User: The target is a PTS EIIA type-1 domain-containing protein from Clostridia.

Target sequence: MGFLDNIFRSKEKKEIDNPVGKSIICEPKTIYSPLKGTVVPLSQVSDPVFAEEVMGPGVGIEPEEGKLYAPVDGEIISVFPTGHAIGMKTEDGMEVLLHIGIDTVQMEGDGFQAFVKQGDHVKAGELLVEFDCAKIIEKGYKTTTMVLVPNAAILGTMSQPHIGAVEVLDPLFKFQ

Starting minibinder: LSPRERYIRIKTIKYEAFLTQMRGNLSEEELNELKEESEEELRELGEEVEDVEDVEEFFERRI

Folding the sequences together gives this model.
């Protein structure tokens, strides 16, 4: 009857604010880790397209878990149909491209589930994509995930990125 | 071109076209021109180019 349905509808609406369980106030032009894992210099990523900064500077992250979180507050401007890549733009105009794995577009979405769509506004730490690391590796792809800033040239000088172990929302690098 | 140089050049064409489309600064006519130009360059490099009518789908299927 209507009473129980109303209770369920109300609870469903409130369940999805920040699955990481922590909240930050984002600093200007600052990018936070979207993953738990190990940050490597972008120049050491095995794909020369990323390593040579064709898509802009950034870092690679070897994921420890298959959950990609928003690294900034901003608008989702692109969700790839396959779910392996997300484009974002912050209010101060910074473009961020998150690319899960290398050549993983060829998986045609198998092992990826996006929870956001183009036009969504998100806060740092909001879950964007779940991905199956074991399946990616089983299919012969690398899980190395790129965090890139395509319009870095208009943002100032990039700080030296943090390298090594990170938790979700640890600071990675900034522009000033 | 070496195989590595070809790979980089093909991916560069695809990624640069995608970034241009993602920025949303082009008219539909300009996006179609970018698509046609990208297709021609990829074919000259020996890449098999799928014929896709939707300009947005064209760019999103390549990276």
């Amino acid at each position: 009857m209507g009473f129980l349905d109303n209770i369920f509808r109300s609870k469903e609406k409130k369940e999805i604010d920040n699955p990481v369980g922590k909240s930050i106030i984002c600093e200007p032009k600052t990018i936070y880790s979207p993953l738990k894992g190990t940050v490597v210099p972008l120049s050491q990523v095995s794909d020369p397209v990323f390593a040579e900064e064709v898509m802009g500077p950034g870092v690679g992250i070897e994921p420890e878990e298959g959950k990609l979180y928003a690294p900034v507050d901003g608008e989702i401007i692109s969700v790839f149909p396959t779910g392996h890549a997300i484009g974002m733009k912050t209010e101060d105009g910074m473009e961020v491209l998150l690319h899960i794995g290398i050549d993983t577009v060829q998986m045609e979405g198998d092992g990826f589930q996006a929870f956001v769509k183009q036009g969504d506004h998100v806060k740092a730490g909001e879950l964007l994509v779940e991905f199956d690391c074991a399946k990616i590796i089983e299919k012969g792809y690398k899980t190395t995930t790129m965090v890139l800033v395509p319009n870095a040239a208009i943002l100032g000088t990039m700080s030296q990125p943090h390298i090594g172990a990170v938790e979700v929302l640890d600071p990675l690098f900034k522009f000033q | 071109l070496s195989p590595r140089e070809r790979y980089i050049r093909i991916k560069t064409i695809k990624y640069e076209a995608f970034l241009t489309q993602m920025r949303g600064n082009l008219s539909e006519e300009e996006l179609n021109e970018l698509k046609e130009e990208s297709e021609e360059e990829l074919r000259e490099l020996g890449e098999e180019v799928e014929d896709v009518e939707d300009v947005e789908e064209f760019f999103e299927r390549r990276i």

All structures and binding changes here are computed, not measured.

The first step puts alanine in place of the binder's Arg23, a helix 1 residue that lies against the target's Glu95 and forms a salt bridge with it. Does the binder attach better?

Advisor: No, it is predicted to attach less well, and no reliable bound arrangement emerges. Alanine has neither the reach nor the charge of arginine, and presumably nothing in this variant makes up for the lost pairing. The starting design remains the parent, the sequence on which the next step builds.

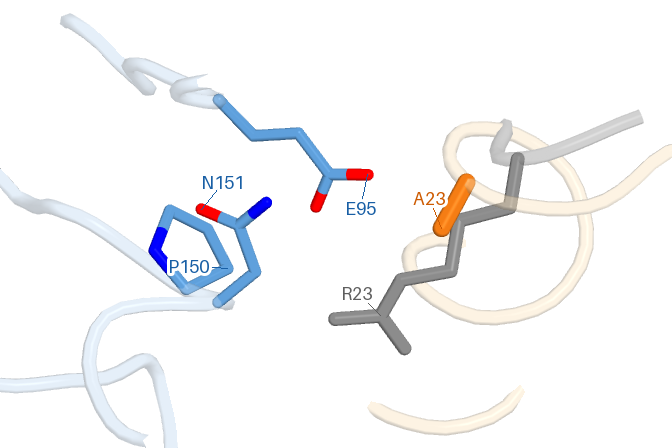
Alanine in place of binder Arg23 near target Glu95, Pro150 and Asn151, with the old side chain gray, the new one orange and target residues blue. The close-ups each come from a single predicted structure, whose polar contacts are dashed; the description keeps to bonds found in a majority of the models.

User: Suppose tryptophan stands in place of Tyr15, which rests on the target's Val49, Phe50 and Met55 from helix 1. Is this a poorer binder?

Advisor: No, the prediction is a better one. Trp15 keeps the target's Met55 and trades the other partners for Phe80, Leu97 and His99. Its larger ring system probably covers this mostly hydrophobic patch more fully. This variant becomes the parent.

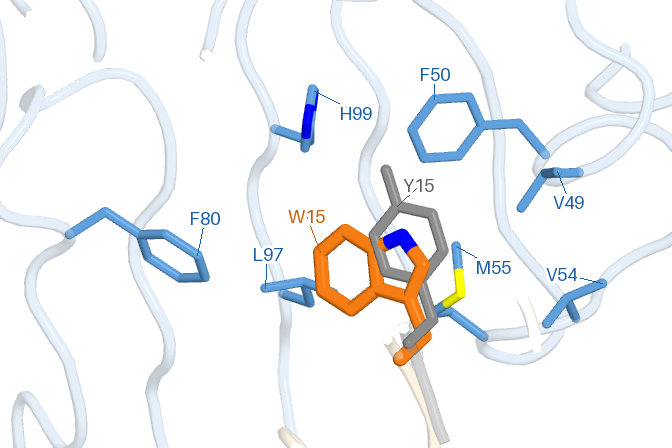
Tryptophan in place of binder Tyr15, with target Val49, Phe50, Met55, Phe80, Leu97 and His99.

User: Would methionine in place of Leu1, a loop residue with no lasting target contact, let the variant outcompete the parent?

Advisor: Plausibly not; they look evenly matched in the predictions. Methionine finds no steady partner either, which may be why the swap matters so little. Leu1 stays.

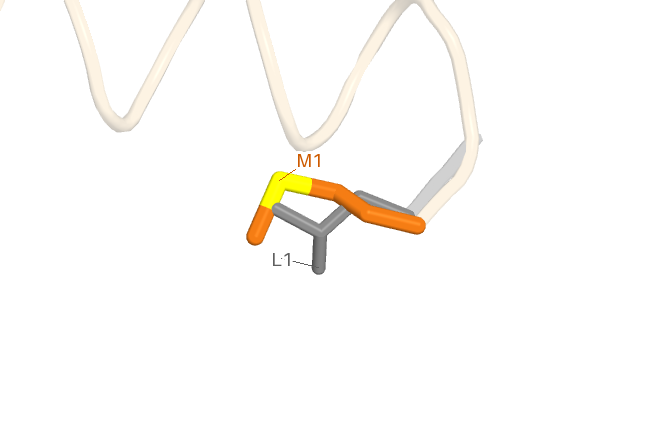
Methionine in place of binder Leu1, with no target residue near enough to draw.

User: Next come histidine in place of Phe18 and methionine in place of Arg62. Phe18, on helix 1, leans on the target's Phe80, while Arg62, on helix 3, has no regular contact. Is this variant stronger?

Advisor: No, it is predicted to be far weaker and cannot be placed on the target with confidence. A smaller, more polar ring may suit the target's Phe80 poorly, but the two substitutions cannot be judged separately. Neither is kept.

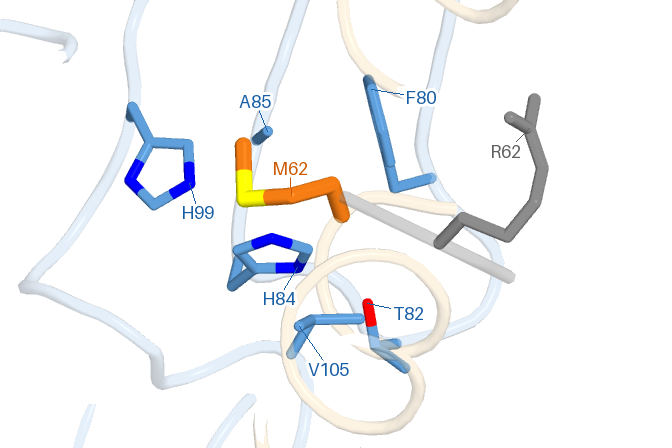
Methionine in place of binder Arg62, laid onto the parent's pose near target Phe80, His84, His99 and Val105.

User: Would tyrosine in place of Ile8, which meets the target's Pro48 from helix 1, raise or lower binding?

Advisor: Lower it, the model suggests. Tyr8 touches the target's Pro48, Val49, Glu52 and Val54 and hydrogen-bonds to Glu52. However, binder Arg4 loses its salt bridge to that glutamate, and binder Tyr7 gains a hydrogen bond to target Asp103 but stops packing against Asp47 and Pro48. The bulky ring may cost its neighbors more than it adds. Ile8 stays.

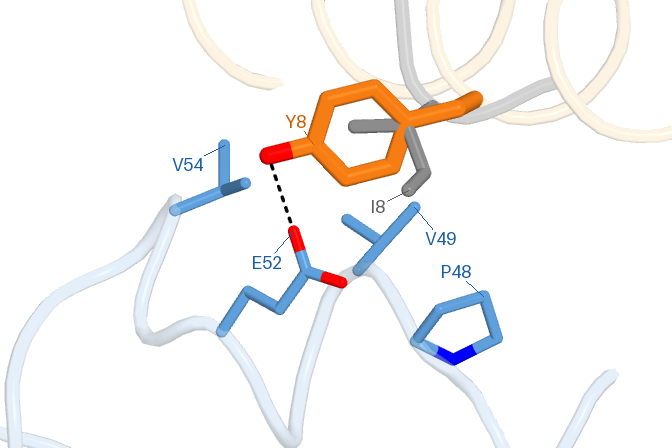
Tyrosine in place of binder Ile8, with target Pro48, Val49, Glu52 and Val54.

User: The binder's terminal Ile63 sits against the target's Phe80, and its backbone hydrogen-bonds to His84. With glutamate in place of Ile63, does the binder attach better?

Advisor: No, predicted attachment is much poorer, with no dependable pose. A likely reason is that a charged side chain is costly to bury against a nonpolar ring. The parent is unchanged.

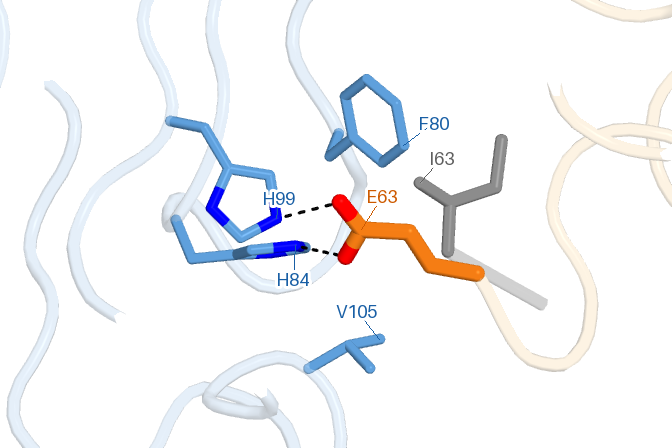
Glutamate in place of binder Ile63, with target Phe80, His84, His99 and Val105.

User: Suppose helix 1 has methionine in place of Lys14, tyrosine in place of Trp15 and proline in place of Ala17. Of these, only Trp15 steadily touches the target, at Met55, Phe80, Leu97 and His99. Is the binder poorer?

Advisor: Yes, far poorer by prediction, and its placement is uncertain. The tryptophan is gone, and proline, lacking a backbone amide hydrogen, may disrupt the main binding helix. Each substitution's share is unknown, and all are dropped.

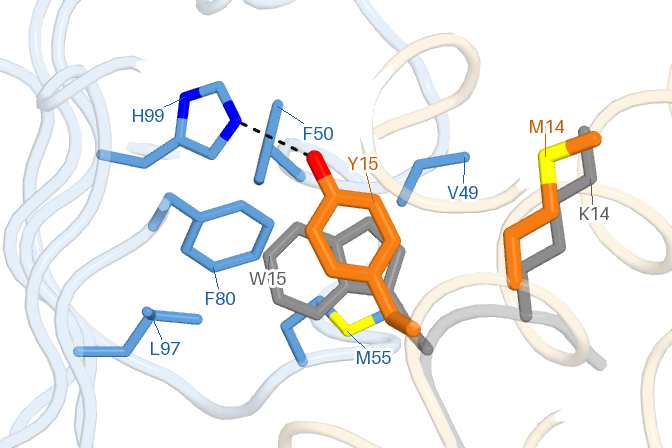
Tyrosine in place of binder Trp15 and methionine in place of Lys14, with target Val49, Phe50, Met55 and Phe80.

User: Take threonine in place of Ser2, glycine in place of Arg23 and lysine in place of Arg61. Ser2, in the opening loop, has no steady partner, Arg23 pairs with target Glu95, and Arg61, on helix 3, grazes target Val105. Would this outcompete the parent?

Advisor: No, it is expected to lose badly, and no convincing complex is modelled. Glycine cannot form the salt bridge and may loosen helix 1, though the two milder swaps could contribute too. The parent stands.

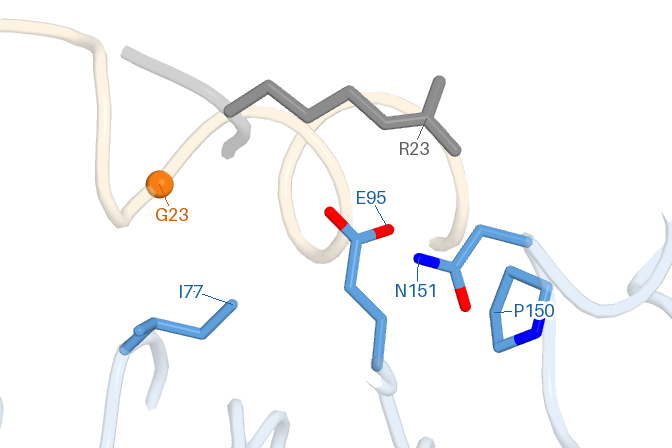
Glycine in place of binder Arg23, with target Ile77, Glu95, Pro150 and Asn151.

User: Arg4, early in the binder's helix 1, forms a salt bridge with target Glu52. Would serine in place of Arg4 raise or lower binding?

Advisor: Most likely lower it, going by the prediction. Ser4 only brushes the target's Pro48. Farther along, binder Trp15 picks up target Pro150 but loses Phe80 and His99, so the long arginine may help hold the helix in position. It is retained.

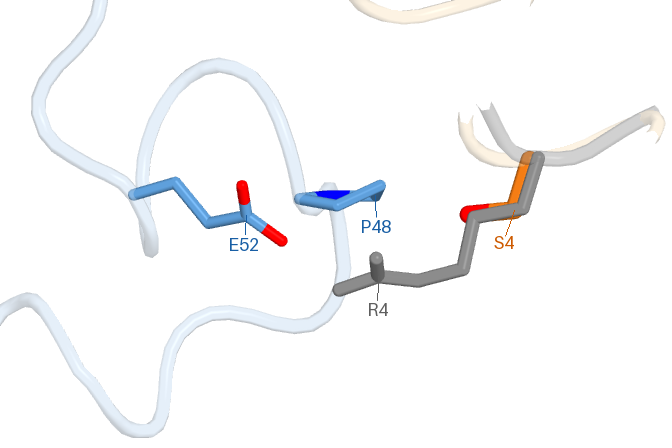
Serine in place of binder Arg4, with target Pro48 and Glu52.

User: This step puts valine in place of Thr12 on helix 1, serine in place of Glu60 on helix 3 and tyrosine in place of Ile63. The old side chains touch the target's Val54, Pro81 and Phe80, respectively. Does the binder attach better?

Advisor: No, it is computed to attach far less well, without a trustworthy pose. Tyrosine may be too bulky for the terminal position, but the loss cannot be pinned on any one substitution. None carries forward.

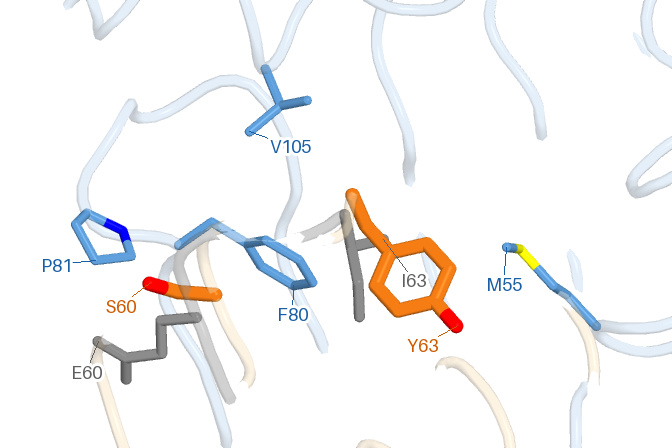
Tyrosine in place of binder Ile63 and serine in place of Glu60, with target Met55, Phe80, Pro81 and Val105.

User: Suppose the only change is serine in place of Trp15, whose rings lie on the target's Met55, Phe80, Leu97 and His99. Is that a poorer binder?

Advisor: Yes, a much poorer one in the model, with no well-defined binding position. A tiny polar side chain probably leaves this hydrophobic patch uncovered. Trp15 stays.

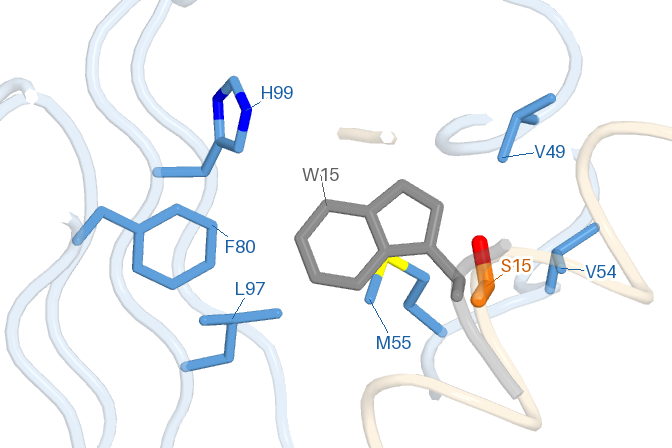
Serine in place of binder Trp15, with target Met55, Phe80, Leu97 and His99.

User: On that same patch, does methionine in place of Trp15 give a stronger binder than the parent?

Advisor: No, a weaker one is predicted. Met15 contacts the target's Val49, Phe50 and Met55, as the original tyrosine does. Binder Lys11 gains a salt bridge to target Asp47, while binder Ile8 gains and Tyr7 loses contact with target Val49. Hydrophobicity alone seems insufficient without tryptophan's breadth, so the parent is kept.

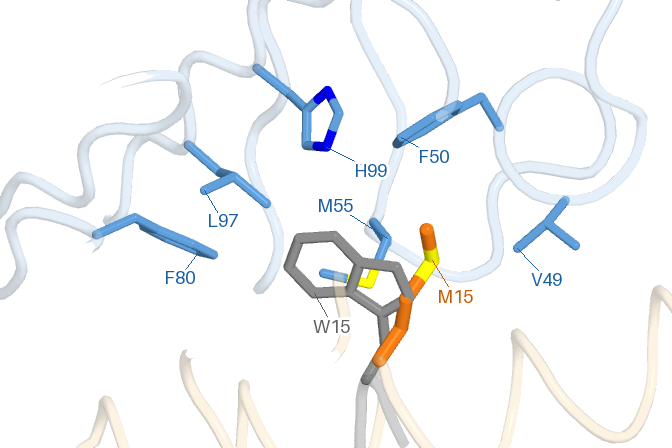
Methionine in place of binder Trp15, with target Val49, Phe50, Met55, Phe80, Leu97 and His99.

User: Neither Lys14 on the binder's helix 1 nor Asn32 on helix 2 has a lasting target contact. Would leucine in place of Lys14 with glutamate in place of Asn32 raise or lower binding?

Advisor: Raise it, according to the prediction. Neither new residue steadily touches the target, although binder Glu60 now reaches target Phe80. The contacts do not really explain the gain; steadier helices are one possibility. Both substitutions enter the parent.

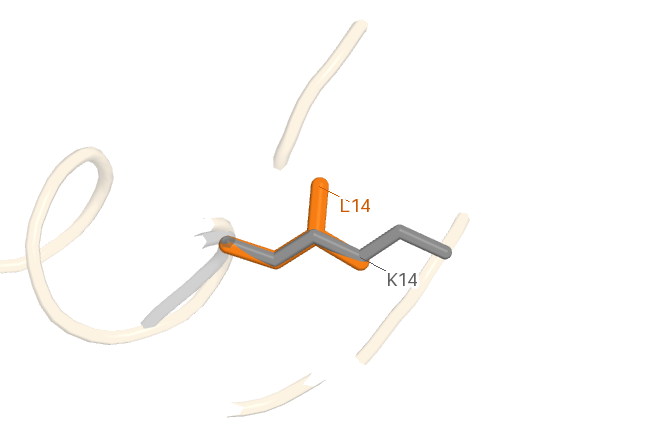
Leucine in place of binder Lys14, with no target residue close enough to show.

User: Now consider tyrosine in place of Trp15, arginine in place of Glu16 and methionine in place of Glu39. Trp15 still covers the patch around target Leu97, while its neighbor Glu16 and helix 2's Glu39 have no steady contacts. Does the binder attach better?

Advisor: No, modelled attachment is poorer. Tyr15 returns to the target's Val49, Phe50 and Met55, giving up Phe80, Leu97 and His99. That fits the earlier preference for tryptophan, though the other substitutions may also count. All are discarded.

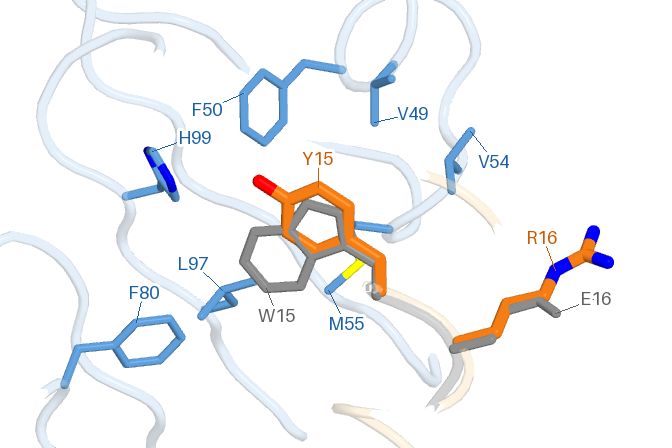
Tyrosine in place of binder Trp15 and arginine in place of Glu16, with target Val49, Phe50, Met55 and Leu97.

User: Suppose the binder has alanine in place of Arg23, methionine in place of Glu39 and leucine in place of Glu60. Arg23 pairs with target Glu95, Glu39 has no regular partner, and Glu60 lies on target Phe80 and Pro81. Is it poorer?

Advisor: No, it is predicted to be better. Leu60 keeps the same partners, and the backbone of Ala23 hydrogen-bonds to target Lys89. Binder Lys11 gains a salt bridge to target Asp103, and binder Met22 settles against target Glu95.

Removing a charge beside a nonpolar surface plausibly helps, but this step does not isolate position 60. Since Ala23 alone fares worse in the starting design, its effect appears to depend on context. All three join the parent.

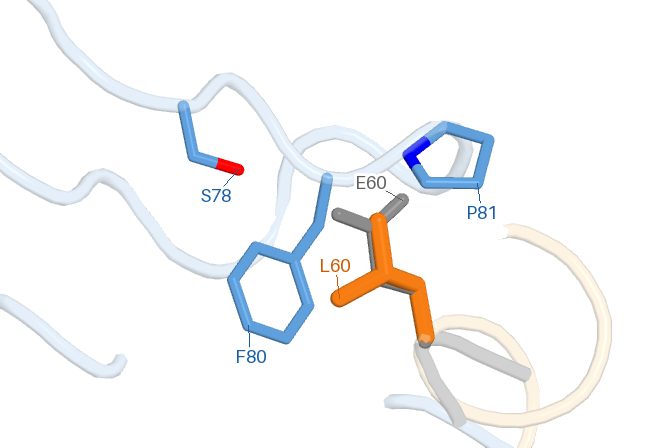
Leucine in place of binder Glu60, with target Ser78, Phe80 and Pro81.

User: Binder Ile63 still touches target Phe80, with backbone hydrogen bonds to His84 and His99. Would phenylalanine in place of Ile63 outcompete the parent?

Advisor: No, it is expected to lose by a wide margin. Phe63 keeps those contacts and adds target Met55. Yet binder Tyr7 and Lys11 both lose their polar links to target Asp103, and binder Thr12 leaves target Val54. The larger ring may nudge helix 1 out of position. Ile63 stays.

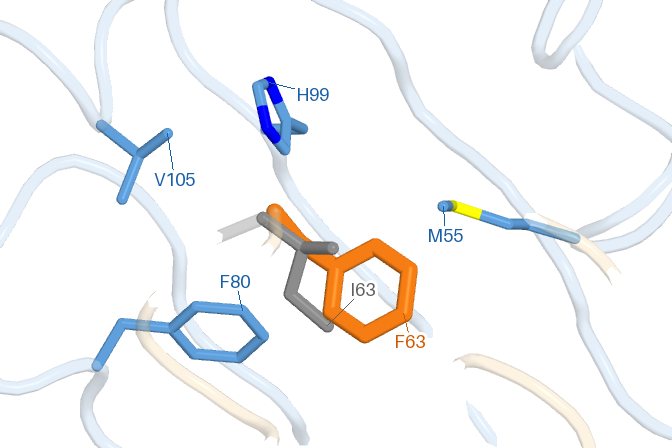
Phenylalanine in place of binder Ile63, with target Met55, Phe80, His99 and Val105.

User: What about serine in place of Trp15 with lysine in place of Arg61? Trp15 occupies its usual patch, and Arg61 now rests on target Pro81. Is this variant stronger?

Advisor: No, it is computed to be far weaker. Ser15 retains only target Met55, and Lys61 skims target Pro81 and Val105. Binder Phe18 and Ile63 also meet that methionine, while Tyr7, Phe18 and Met22 each lose a contact. The serine is the likely cause, given its large effect alone. Neither substitution is kept.

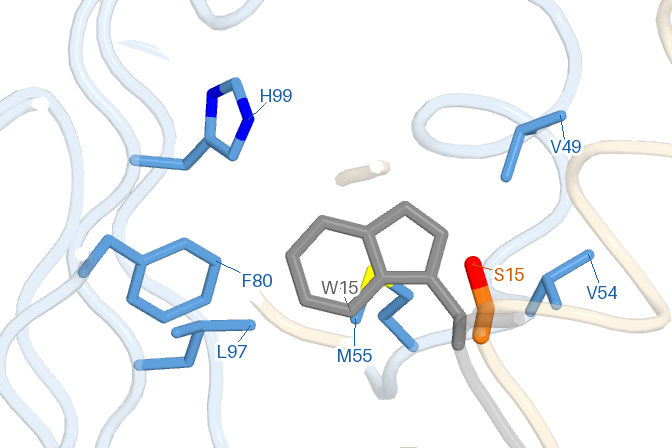
Serine in place of binder Trp15, with target Val49, Val54, Met55, Phe80, Leu97 and His99.

User: Would alanine in place of Leu60, which lies against the target's Phe80 and Pro81, raise or lower binding?

Advisor: Raise it, the prediction says. Ala60 keeps only target Phe80, and binder Glu56 gains a hydrogen bond to target Ser78. Binder Phe18 leaves that serine, and binder Met22 leaves target Glu95. A small, helix-favoring side chain may let helix 3 sit more comfortably. This becomes the parent.

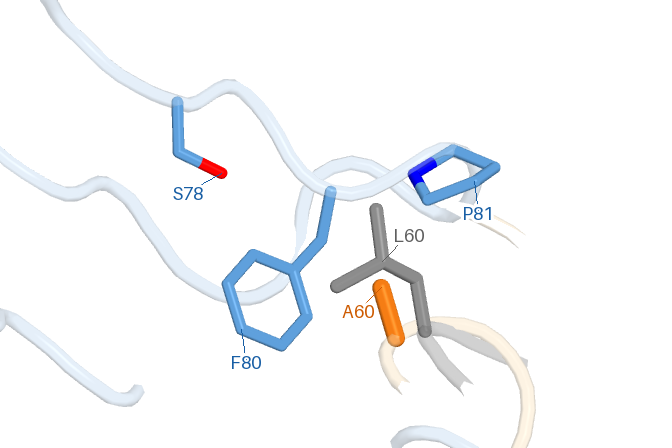
Alanine in place of binder Leu60, with target Ser78, Phe80 and Pro81.

User: Consider lysine in place of Arg4 and tyrosine in place of Ala17. Arg4 now rests on target Pro48, and Ala17 has no steady contact. Does the binder attach better?

Advisor: No, it is predicted to attach less well. Lys4 still meets target Pro48, and Tyr17 finds no lasting partner. Binder Met22 gains contacts with target Gly87 and Lys89, but binder Tyr7 and Lys11 let go of target Asp103, and binder Glu56 loses its bond to target Ser78. Those polar losses may explain the decline, and either substitution could be responsible. Both are dropped.

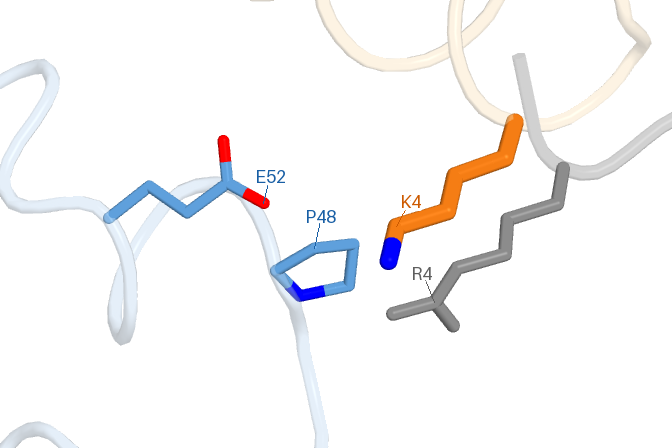
Lysine in place of binder Arg4, with target Pro48 and Glu52.

User: Which design is best overall?

Advisor: The current parent, which is predicted to bind far better than the start and has a confidently modelled interface. It carries Leu14, Trp15, Ala23, Glu32, Met39 and Ala60.

Final sequence: LSPRERYIRIKTILWEAFLTQMAGNLSEEELEELKEESMEELRELGEEVEDVEDVEEFFARRI

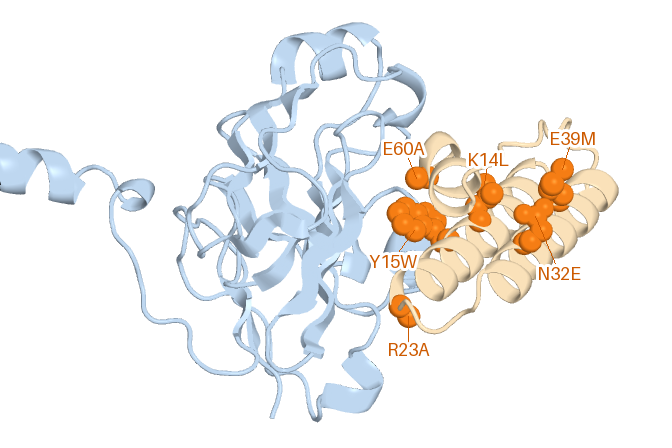
The whole final complex, with the target pale blue, the binder pale orange and side chains that differ from the start as orange spheres.

User: What does this target want from a binder?

Advisor: The predictions favor a broad aromatic side chain at binder position 15, where tryptophan spans the target's Met55, Phe80, Leu97 and His99 and does better than tyrosine, methionine or serine. Helix 1 surrounds it with more packing: Arg4 and Ile8 on target Pro48, Thr12 on target Val54, Phe18 on target Phe80, Leu19 on target Met55 and Pro150, and Met22 on target Ile77. Polar links from binder Tyr7 and Lys11 to target Asp103 look worth preserving.

Beside the target's Phe80, they favor a small, uncharged residue at binder position 60 and a moderately sized aliphatic one at 63, whose backbone bonds to target His84 and His99. The salt bridge from binder position 23 appears dispensable only alongside other changes.

They disfavor glutamate or an aromatic ring at binder position 63, tyrosine at 8, serine at 4 and, less certainly, proline or glycine within helix 1. A larger side chain can gain contacts of its own and still lower predicted binding, so each substitution is best judged across the whole interface.